The target is a bacterial gamma-glutamylcyclotransferase.

Target sequence: MERLFIYGTLQPGGPNEHVLTAIGGEWEPAVIKGNLMEAGWGASMGYPGLILDDRGNDVQGHVFASSNLSAKWADLDAFEGEEYERIVAPVTLLTGEQVQAHVYVLRA

Starting nanobody, numbered sequentially along the chain rather than by an antibody scheme: QVQLQESGGGLVQPGGSLRLSCSASGSTFSILRMGWYRQALGKQRELVANIGRRGTAFYIDSVKGRFTISRDNAKNMVYLQMNSLKPEDTAVYFCNAHPGGGAFVLEEDMYWGQGTQVTVSS

The predicted pose of the binder on its target:
């Protein structure tokens, strides 16, 4: 059983939800500590994304849990793109339980 | 702001090929993630393929090996080469652009073309 923390278009109801529903798994609301960086538009634009920071804000999202994720990481990495890296970090479920989950963050 | 316009749709027999093109206007093309979605009658719009600014591509399983997405950053173009077309590929195909990766982007930051019809029928 592997876990992925999601905070954007892959979430339930989002425009890319079907990418994850095709894998099959279960969703739980969760939070991760960090800061969301917004994109600027134009020539000096940086990429939007999550920067982890244990002193940062509660970033609301979901954990997607599935035994099928191990077979799909390469596809998901391609979906996210080379500007992002996938790391393992603690997330907090609504129950207060802390679990380890993969998350895509801006590559340094 | 980016504006997207698709072309290249049409009617084709099963086993045939089509090449979709999408022109993008705007100074930010080179940093956008580009993609193709499709919507069949009575179904929700679904991702078909996307491509990062450096050319890394993702495809849904049903089109792997048959479709190829590519981009030309000098011309602000993205293409979808569709080979070995099947009746189930019939849909309106939409060009899409957004900053960042799929997991992070917000729906209001996604840009869409008007769509081009692809019909695969004998």
């Amino acid at each position: 059983m592997e876990r992925l923390f999601i905070y954007g278009t892959l979430q339930p109801g989002g425009p890319n939800e079907h990418v994850l529903t095709a894998i099959g798994g279960e969703w739980e609301p969760a939070v991760i500590k960090g800061n969301l960086m917004e994109a600027g538009w134009g020539a000096s634009m940086g990429y939007p994304g999550l920067i982890l920071d244990d002193r940062g804000n509660d970033v609301q999202g979901h954990v997607f849990a599935s035994s099928n994720l191990s077979a799909k990481w390469a596809d998901l990495d391609a979906f996210e793109g080379e500007e992002y890296e996938r790391i393992v970090a603690p997330v907090t479920l609504l129950t207060g339980e802390q679990v380890q989950a993969h998350v895509y963050v801006l590559r340094a | 702001q980016v504006q997207l316009q698709e072309s290249g749709g049409g009617l084709v027999q099963p086993g045939g090929s089509l090449r979709l093109s999408c022109s993008a206007s705007g100074s930010t093309f080179s940093i956008l993630r580009m993609g193709w979605y499709r919507q069949a009658l009575g179904k929700q719009r679904e991702l078909v393929a996307n491509i990062g600014r450096r050319g890394t591509a993702f495809y849904i399983d049903s089109v792997k090996g048959r479709f190829t997405i590519s981009r030309d950053n000098a011309k602000n173009m993205v293409y979808l080469q569709m080979n070995s077309l099947k009746p189930e590929d019939t849909a309106v195909y939409f060009c899409n652009a957004h900053p960042g990766g799929g997991a992070f982007v917000l729906e209001e930051d996604m840009y869409w073309g008007q769509g081009t019809q692809v019909t695969v029928s004998s």

All structures and binding effects described here are computed, and none has been checked by experiment.

## Mutant 1

Changing Ile31 to Ala in CDR1, with Asn50 to Asp and Arg54 to Pro in CDR2, leaves predicted affinity essentially unchanged. Ala31 and Asp50 sit closer to target Gly42 and Phe79, respectively, but Pro54 largely gives up the arginine's contact with target Glu82, and neighboring binder contacts with target Asp75 and Ala78 lapse. Gains and losses may cancel. The starting design remains the running best.

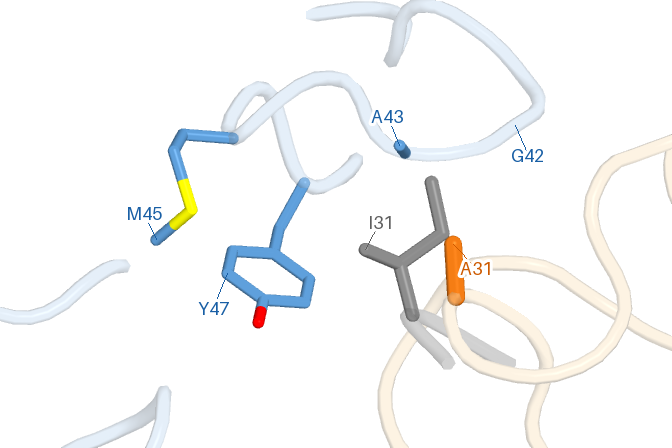
Ile31 to Ala near target Gly42 and Tyr47, with the old side chain gray, the new one orange and target residues blue. Each close-up shows one of several predicted models, with close polar atoms joined by dashes; the description keeps to bonds found in a majority of the models.

## Mutant 2

Ala103 to Val, in CDR3, has no clear effect on predicted affinity. Valine keeps the backbone hydrogen bonds to target Gly8 and Glu80, adds one to Thr9, and lies against target Tyr7, Glu80 and Tyr104. Binder Pro99 and Glu107 lose contacts with target Pro48 and Pro15, perhaps offsetting the gain. The substitution is not kept.

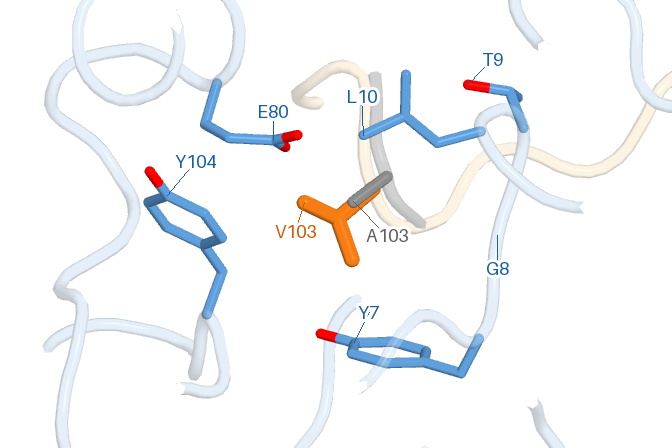
Ala103 to Val beside target Tyr7, Gly8, Thr9, Glu80 and Tyr104.

## Mutant 3

Phe58 to Pro in CDR2, combined with Gly101 to Ser and Phe104 to Leu in CDR3, is predicted to destabilize the complex. In the running best, Phe58 covers target Val19, Asp75 and Phe79, the Gly101 backbone hydrogen-bonds to target Tyr84, and Phe104 meets target Tyr7 and Gly49. The mutant cannot be placed reliably on the target, so the loss cannot be traced to any one substitution. All three are discarded.

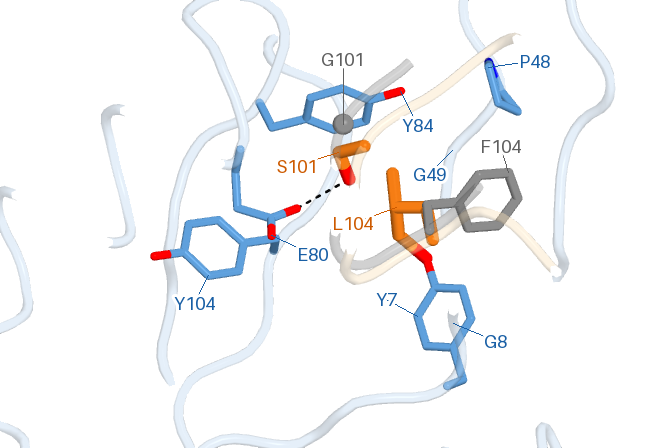
Phe104 to Leu and Gly101 to Ser, with target Tyr7, Gly49, Glu80 and Tyr84.

## Mutant 4

With Arg53 to Pro in CDR2, predicted affinity is about the same. The arginine's hydrogen bond to target Tyr47 and salt bridge with target Glu83 give way to simple packing against both residues. Binder Arg54 now pairs with Glu83, which may compensate. The running best retains Arg53.

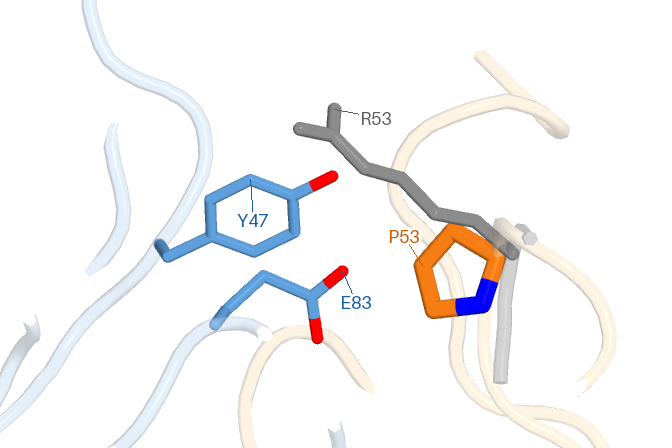
Arg53 to Pro next to target Tyr47 and Glu83.

## Mutant 5

Pro99 to Leu, in CDR3, is predicted to stabilize the complex. Proline rests against target Ala39, Trp41 and Pro48, whereas leucine contacts Trp41, Met45 and Tyr47. Further along the loop, binder Gly102 and Ala103 gain hydrogen bonds to the backbone of target Thr9 and Tyr7. The longer nonpolar side chain plausibly suits this aromatic patch, and removing the proline ring may let the loop settle. This mutant becomes the running best.

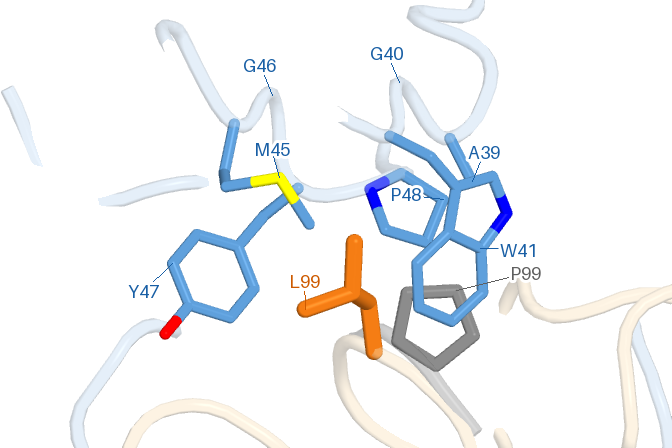
Pro99 to Leu among target Ala39, Trp41, Met45, Tyr47 and Pro48.

## Mutant 6

Predicted affinity is lower for Gly100 to Val in CDR3. The glycine only grazes target Tyr47, Pro48, Glu80 and Tyr84, yet valine yields no dependable model of the complex. Glycine can adopt backbone angles that other residues strain to reach, so its role may be to shape the loop. Gly100 stays.

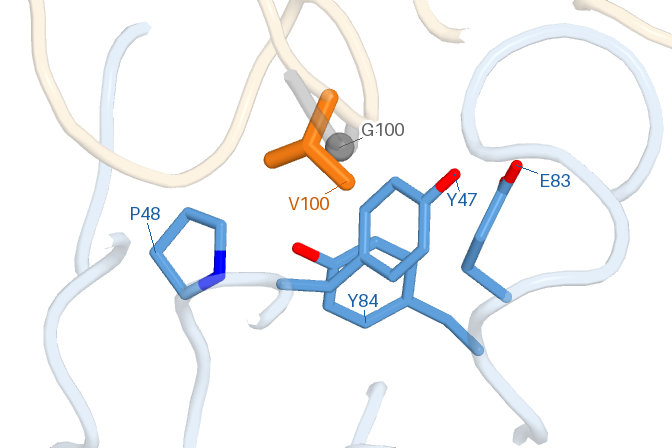
Gly100 to Val near target Tyr47, Pro48 and Tyr84.

## Mutant 7

Phe58 to Leu, in CDR2, is predicted to destabilize the complex. The phenyl ring spans target Val19, Asp75 and Phe79, but leucine retains only Phe79, and CDR3 also loses contacts with target Tyr7 and Leu36. Nonpolar character alone seems insufficient on this helical surface, which probably needs the ring's breadth. The substitution is dropped.

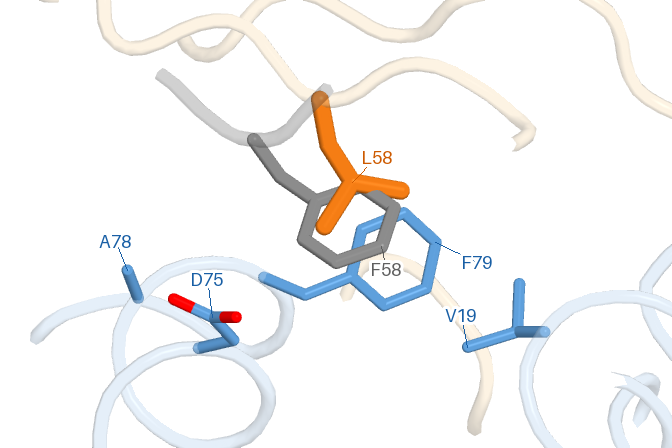
Phe58 to Leu facing target Val19, Asp75, Ala78 and Phe79.

## Mutant 8

Ala103 to Val together with Leu106 to Gly, both in CDR3, gives higher predicted affinity. Val103 keeps the hydrogen bond to target Glu80 and trades those to the Tyr7 and Gly8 backbone for packing against target Tyr7 and Tyr84. Gly106 abandons the leucine's contact with Tyr7. Binder Phe104 leaves target Tyr7, Leu36 and Gly49 and bonds to the Thr9 backbone. Valine alone was neutral before Leu99 was introduced, so the gain may reflect Gly106 or the combination. Both substitutions enter the running best.

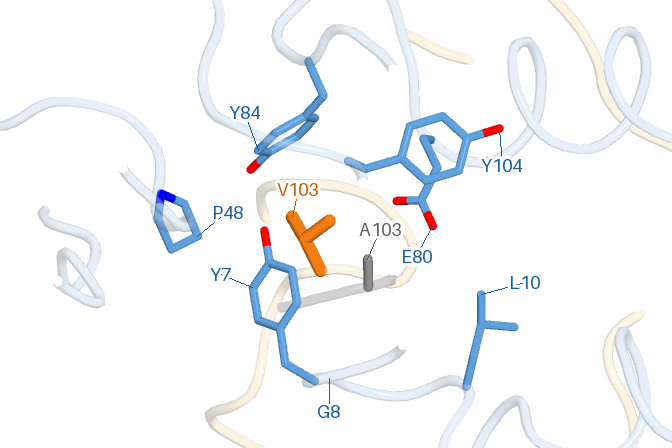
Ala103 to Val surrounded by target Tyr7, Glu80, Tyr84 and Tyr104.

## Mutant 9

Gly102 to Val, in CDR3, is predicted to destabilize the complex severely. The backbone hydrogen bonds to target Thr9 and Glu80 persist and valine adds contact with target Phe79, while binder Phe58 loses target Ala78. These modest shifts do not explain so large a penalty, though a branched side chain may crowd the site or strain the loop. The running best is unchanged.

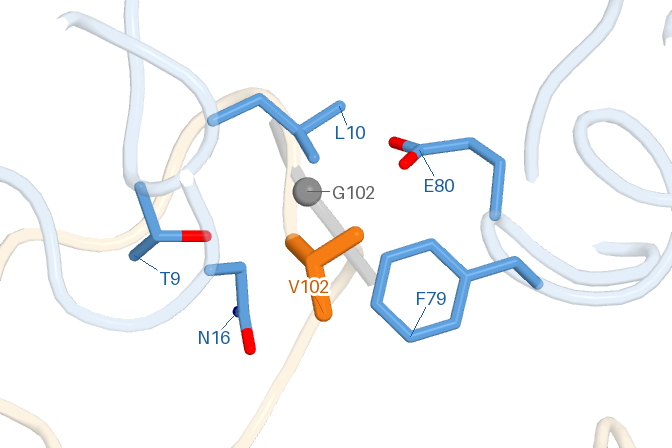
Gly102 to Val beside target Thr9, Asn16, Phe79 and Glu80.

## Mutant 10

Val105 to Pro, in CDR3, makes little difference to predicted affinity. Valine only brushes target Tyr7, Gly8 and Leu36, and proline is similarly loose against Tyr7 and Gly8. The loop apparently tolerates a more rigid backbone here, but the substitution is not carried forward.

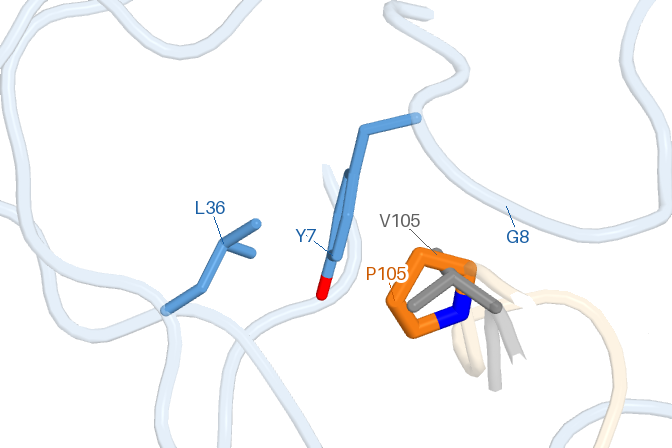
Val105 to Pro near target Tyr7, Gly8 and Leu36.

## Mutant 11

For Leu99 to Glu in CDR3, predicted affinity is lower. Leucine lies against target Trp41 and Tyr47, and glutamate keeps only Tyr47. A carboxylate is costly to remove from water and finds no charged partner here, which supports a nonpolar preference at this position. Leu99 is retained.

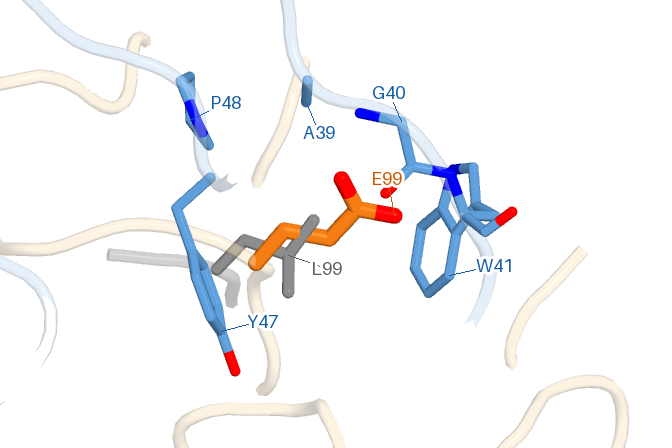
Leu99 to Glu alongside target Trp41 and Tyr47.

## Mutant 12

Pairing Phe58 to Ile in CDR2 with Gly102 to His in CDR3 makes predicted affinity much lower. No trustworthy binding arrangement emerges. The substitutions remove the ring that covers target Val19, Asp75, Ala78 and Phe79 and add bulk where the binder backbone bonds to target Thr9 and Glu80. Both positions have proved sensitive on their own, so either or both could be responsible. Neither substitution is kept.

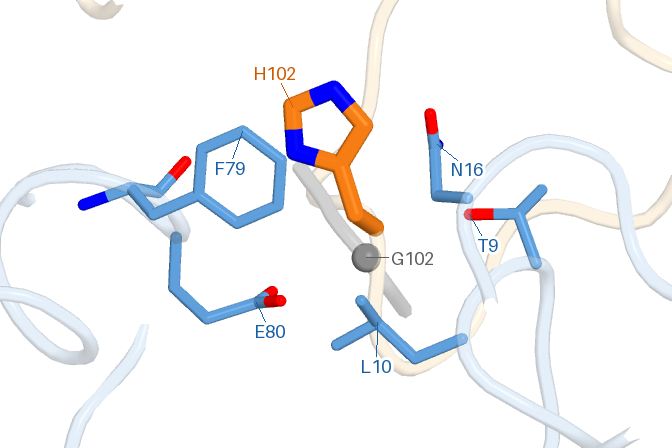
Gly102 to His with target Thr9, Asn16, Phe79 and Glu80.

## Mutant 13

Gly100 to Pro, in CDR3, is predicted to destabilize the complex strongly. Faint contact with target Tyr47 and Tyr84 becomes faint contact with Pro48. More telling, binder Leu99 loses target Tyr47 and binder Val103 loses its hydrogen bond to target Glu80. As with valine, restricting the backbone here appears to disturb the surrounding loop. The running best keeps its glycine.

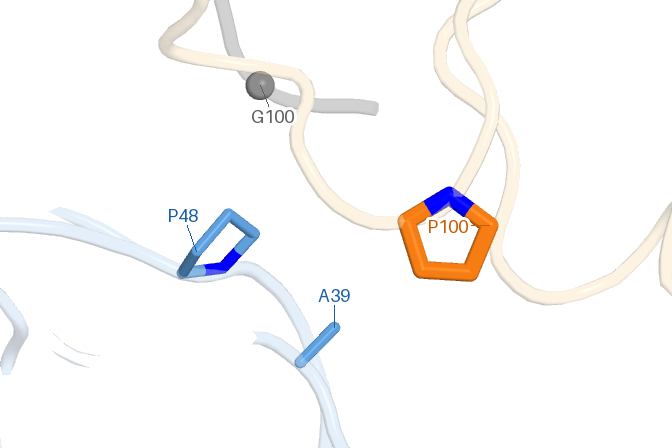
Gly100 to Pro near target Ala39 and Pro48, with the old binder superimposed on the new pose.

## Mutant 14

Phe58 to Trp, in CDR2, lowers predicted affinity. Tryptophan still covers target Val19, Asp75 and Phe79 and adds a hydrogen bond to Asp75, but it loses Ala78. Since both smaller leucine and larger tryptophan fare worse, the site seems to select for the shape of phenylalanine, which is retained.

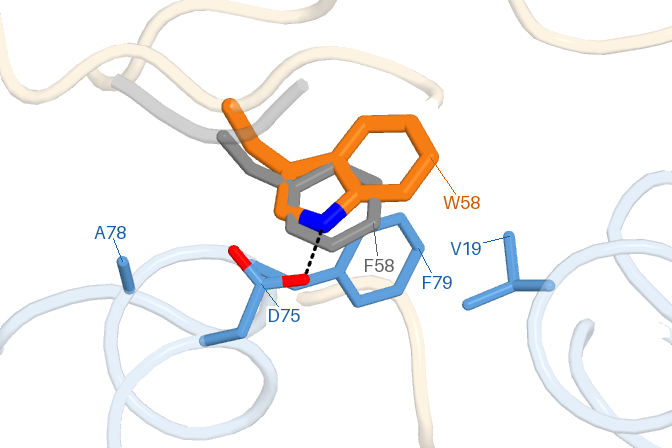
Phe58 to Trp against target Val19, Asp75, Ala78 and Phe79.

## Mutant 15

Predicted affinity holds roughly steady with Val105 to Asn in CDR3. Asparagine skims target Gly8 and Thr9, as weakly engaged as the valine it replaces. Binder Phe104 exchanges its hydrogen bond to target Thr9 for renewed contact with Tyr7 and Leu36. Position 105 thus appears to accept polar and nonpolar residues alike. The running best stands.

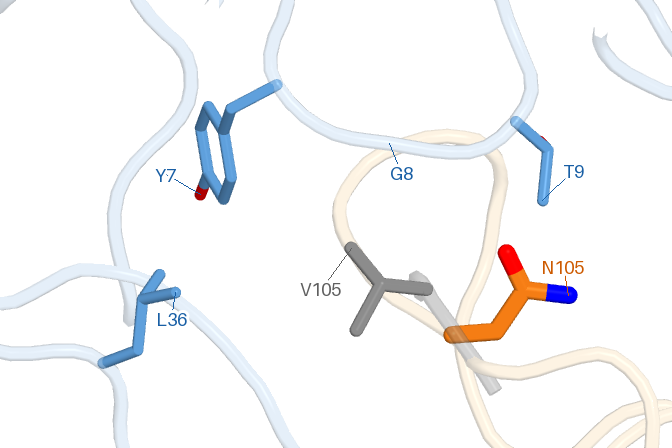
Val105 to Asn near target Tyr7, Gly8, Thr9 and Leu36.

## Mutant 16

Thr56 to Ile in CDR2, with Phe104 to Tyr and Val105 to Pro in CDR3, is predicted to stabilize the complex. Ile56 maintains the contact with target Ala78 using a more nonpolar side chain. Binder Tyr104 keeps target Pro48 and reaches Glu38, though the backbone bond to Thr9 is lost, and Pro105 settles against target Gly8. Binder Asn50 also gains a hydrogen bond to the target Phe79 backbone. Proline alone was neutral, so the other substitutions probably contribute, but their shares are unresolved. All three join the running best.

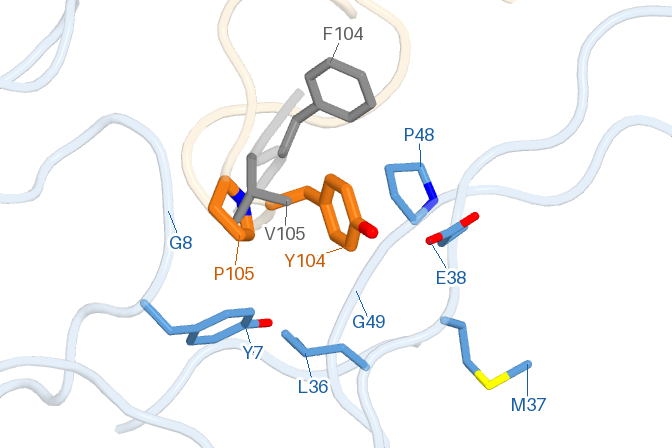
Phe104 to Tyr and Val105 to Pro, with target Gly8, Glu38 and Pro48.

## Mutant 17

With Val103 to Gly in CDR3, predicted affinity is higher. Packing against target Tyr7 and Tyr84 disappears, but Gly103 keeps the hydrogen bond to target Glu80 and adds one to the Thr9 backbone. Binder Gly101 bonds to target Tyr84 again, and the hydrogen bonds of binder Gly102 rearrange to include target Asn16. In this version of the loop, freedom to position the backbone seems worth more than the valine's packing. This mutant is the new running best.

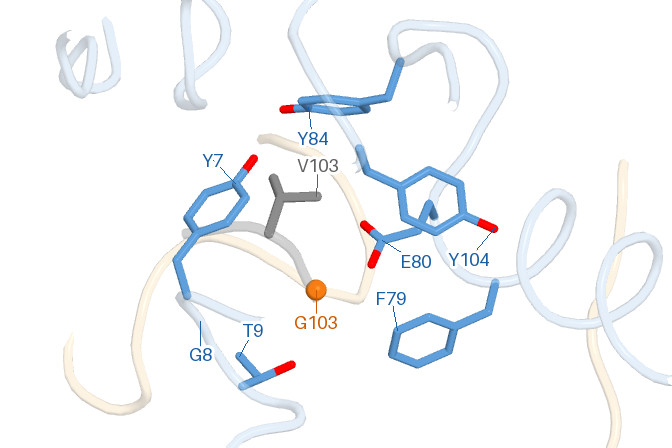
Val103 to Gly among target Tyr7, Thr9, Glu80 and Tyr84.

## Mutant 18

Gly103 to Leu, in CDR3, is predicted to destabilize the complex markedly. Leucine preserves the bonds to target Thr9 and Glu80, adds one to Gly8, and presses against target Ile6, Leu10, Glu80 and Tyr104. However, binder Gly102 loses its hydrogen bonds to target Asn16 and Phe79. The site accommodated alanine and valine, but leucine may be large enough to displace the loop despite its added contacts. Gly103 is retained.

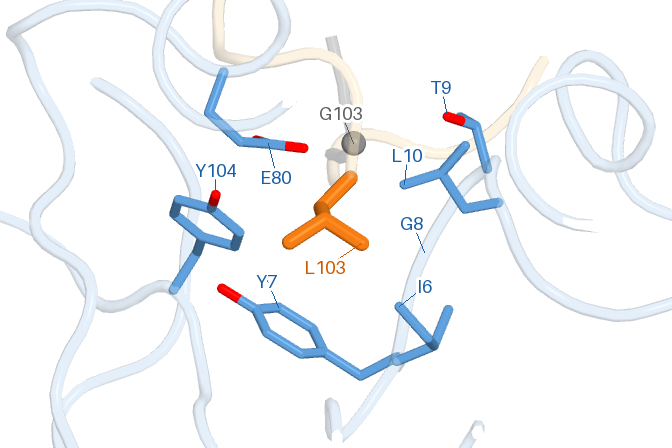
Gly103 to Leu amid target Ile6, Leu10, Glu80 and Tyr104.

## Final design and target preferences

The best design overall is mutant 17, with much higher predicted affinity than the starting nanobody and a confidently modeled interface. It carries Thr56 to Ile, Pro99 to Leu, Ala103 to Gly, Phe104 to Tyr, Val105 to Pro and Leu106 to Gly.

Final sequence: QVQLQESGGGLVQPGGSLRLSCSASGSTFSILRMGWYRQALGKQRELVANIGRRGIAFYIDSVKGRFTISRDNAKNMVYLQMNSLKPEDTAVYFCNAHLGGGGYPGEEDMYWGQGTQVTVSS

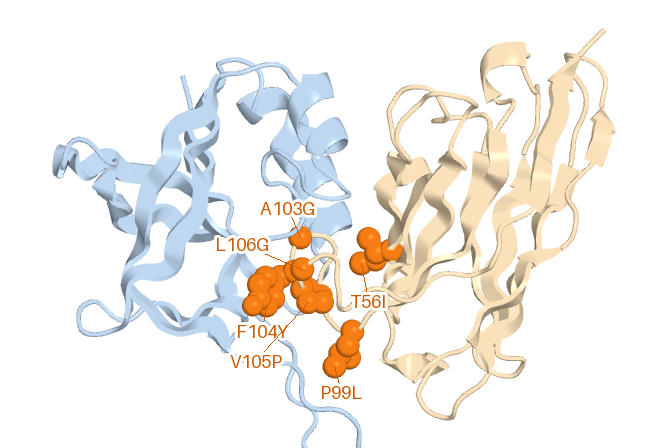
The final complex, with the target pale blue, the binder pale orange and side chains that differ from the start shown as orange spheres.

The predictions favor a glycine-rich CDR3 stretch at binder positions 100 to 103, which lets the backbone hydrogen-bond to target Thr9, Asn16, Phe79, Glu80 and Tyr84. On either side, they favor a nonpolar leucine at 99 against target Trp41 and Tyr47 and are compatible with an aromatic residue at 104 against target Tyr7, Leu36, Pro48 and Gly49. In CDR2, they favor phenylalanine at 58, across target Val19, Asp75, Ala78 and Phe79. Ile56, binder Tyr104 and Gly106 appear only in combinations, so their individual value is uncertain, while positions 53 and 105 tolerate the changes tried.

Binder Arg33, Tyr37 and Leu47 supply further hydrogen bonds, and Asp61 and Lys64 pair with target Lys72 and Asp75, although none of these was varied. The predictions argue against replacing Gly100 or Gly102, placing a side chain as large as leucine at 103, introducing a negative charge at 99, or shrinking or enlarging Phe58.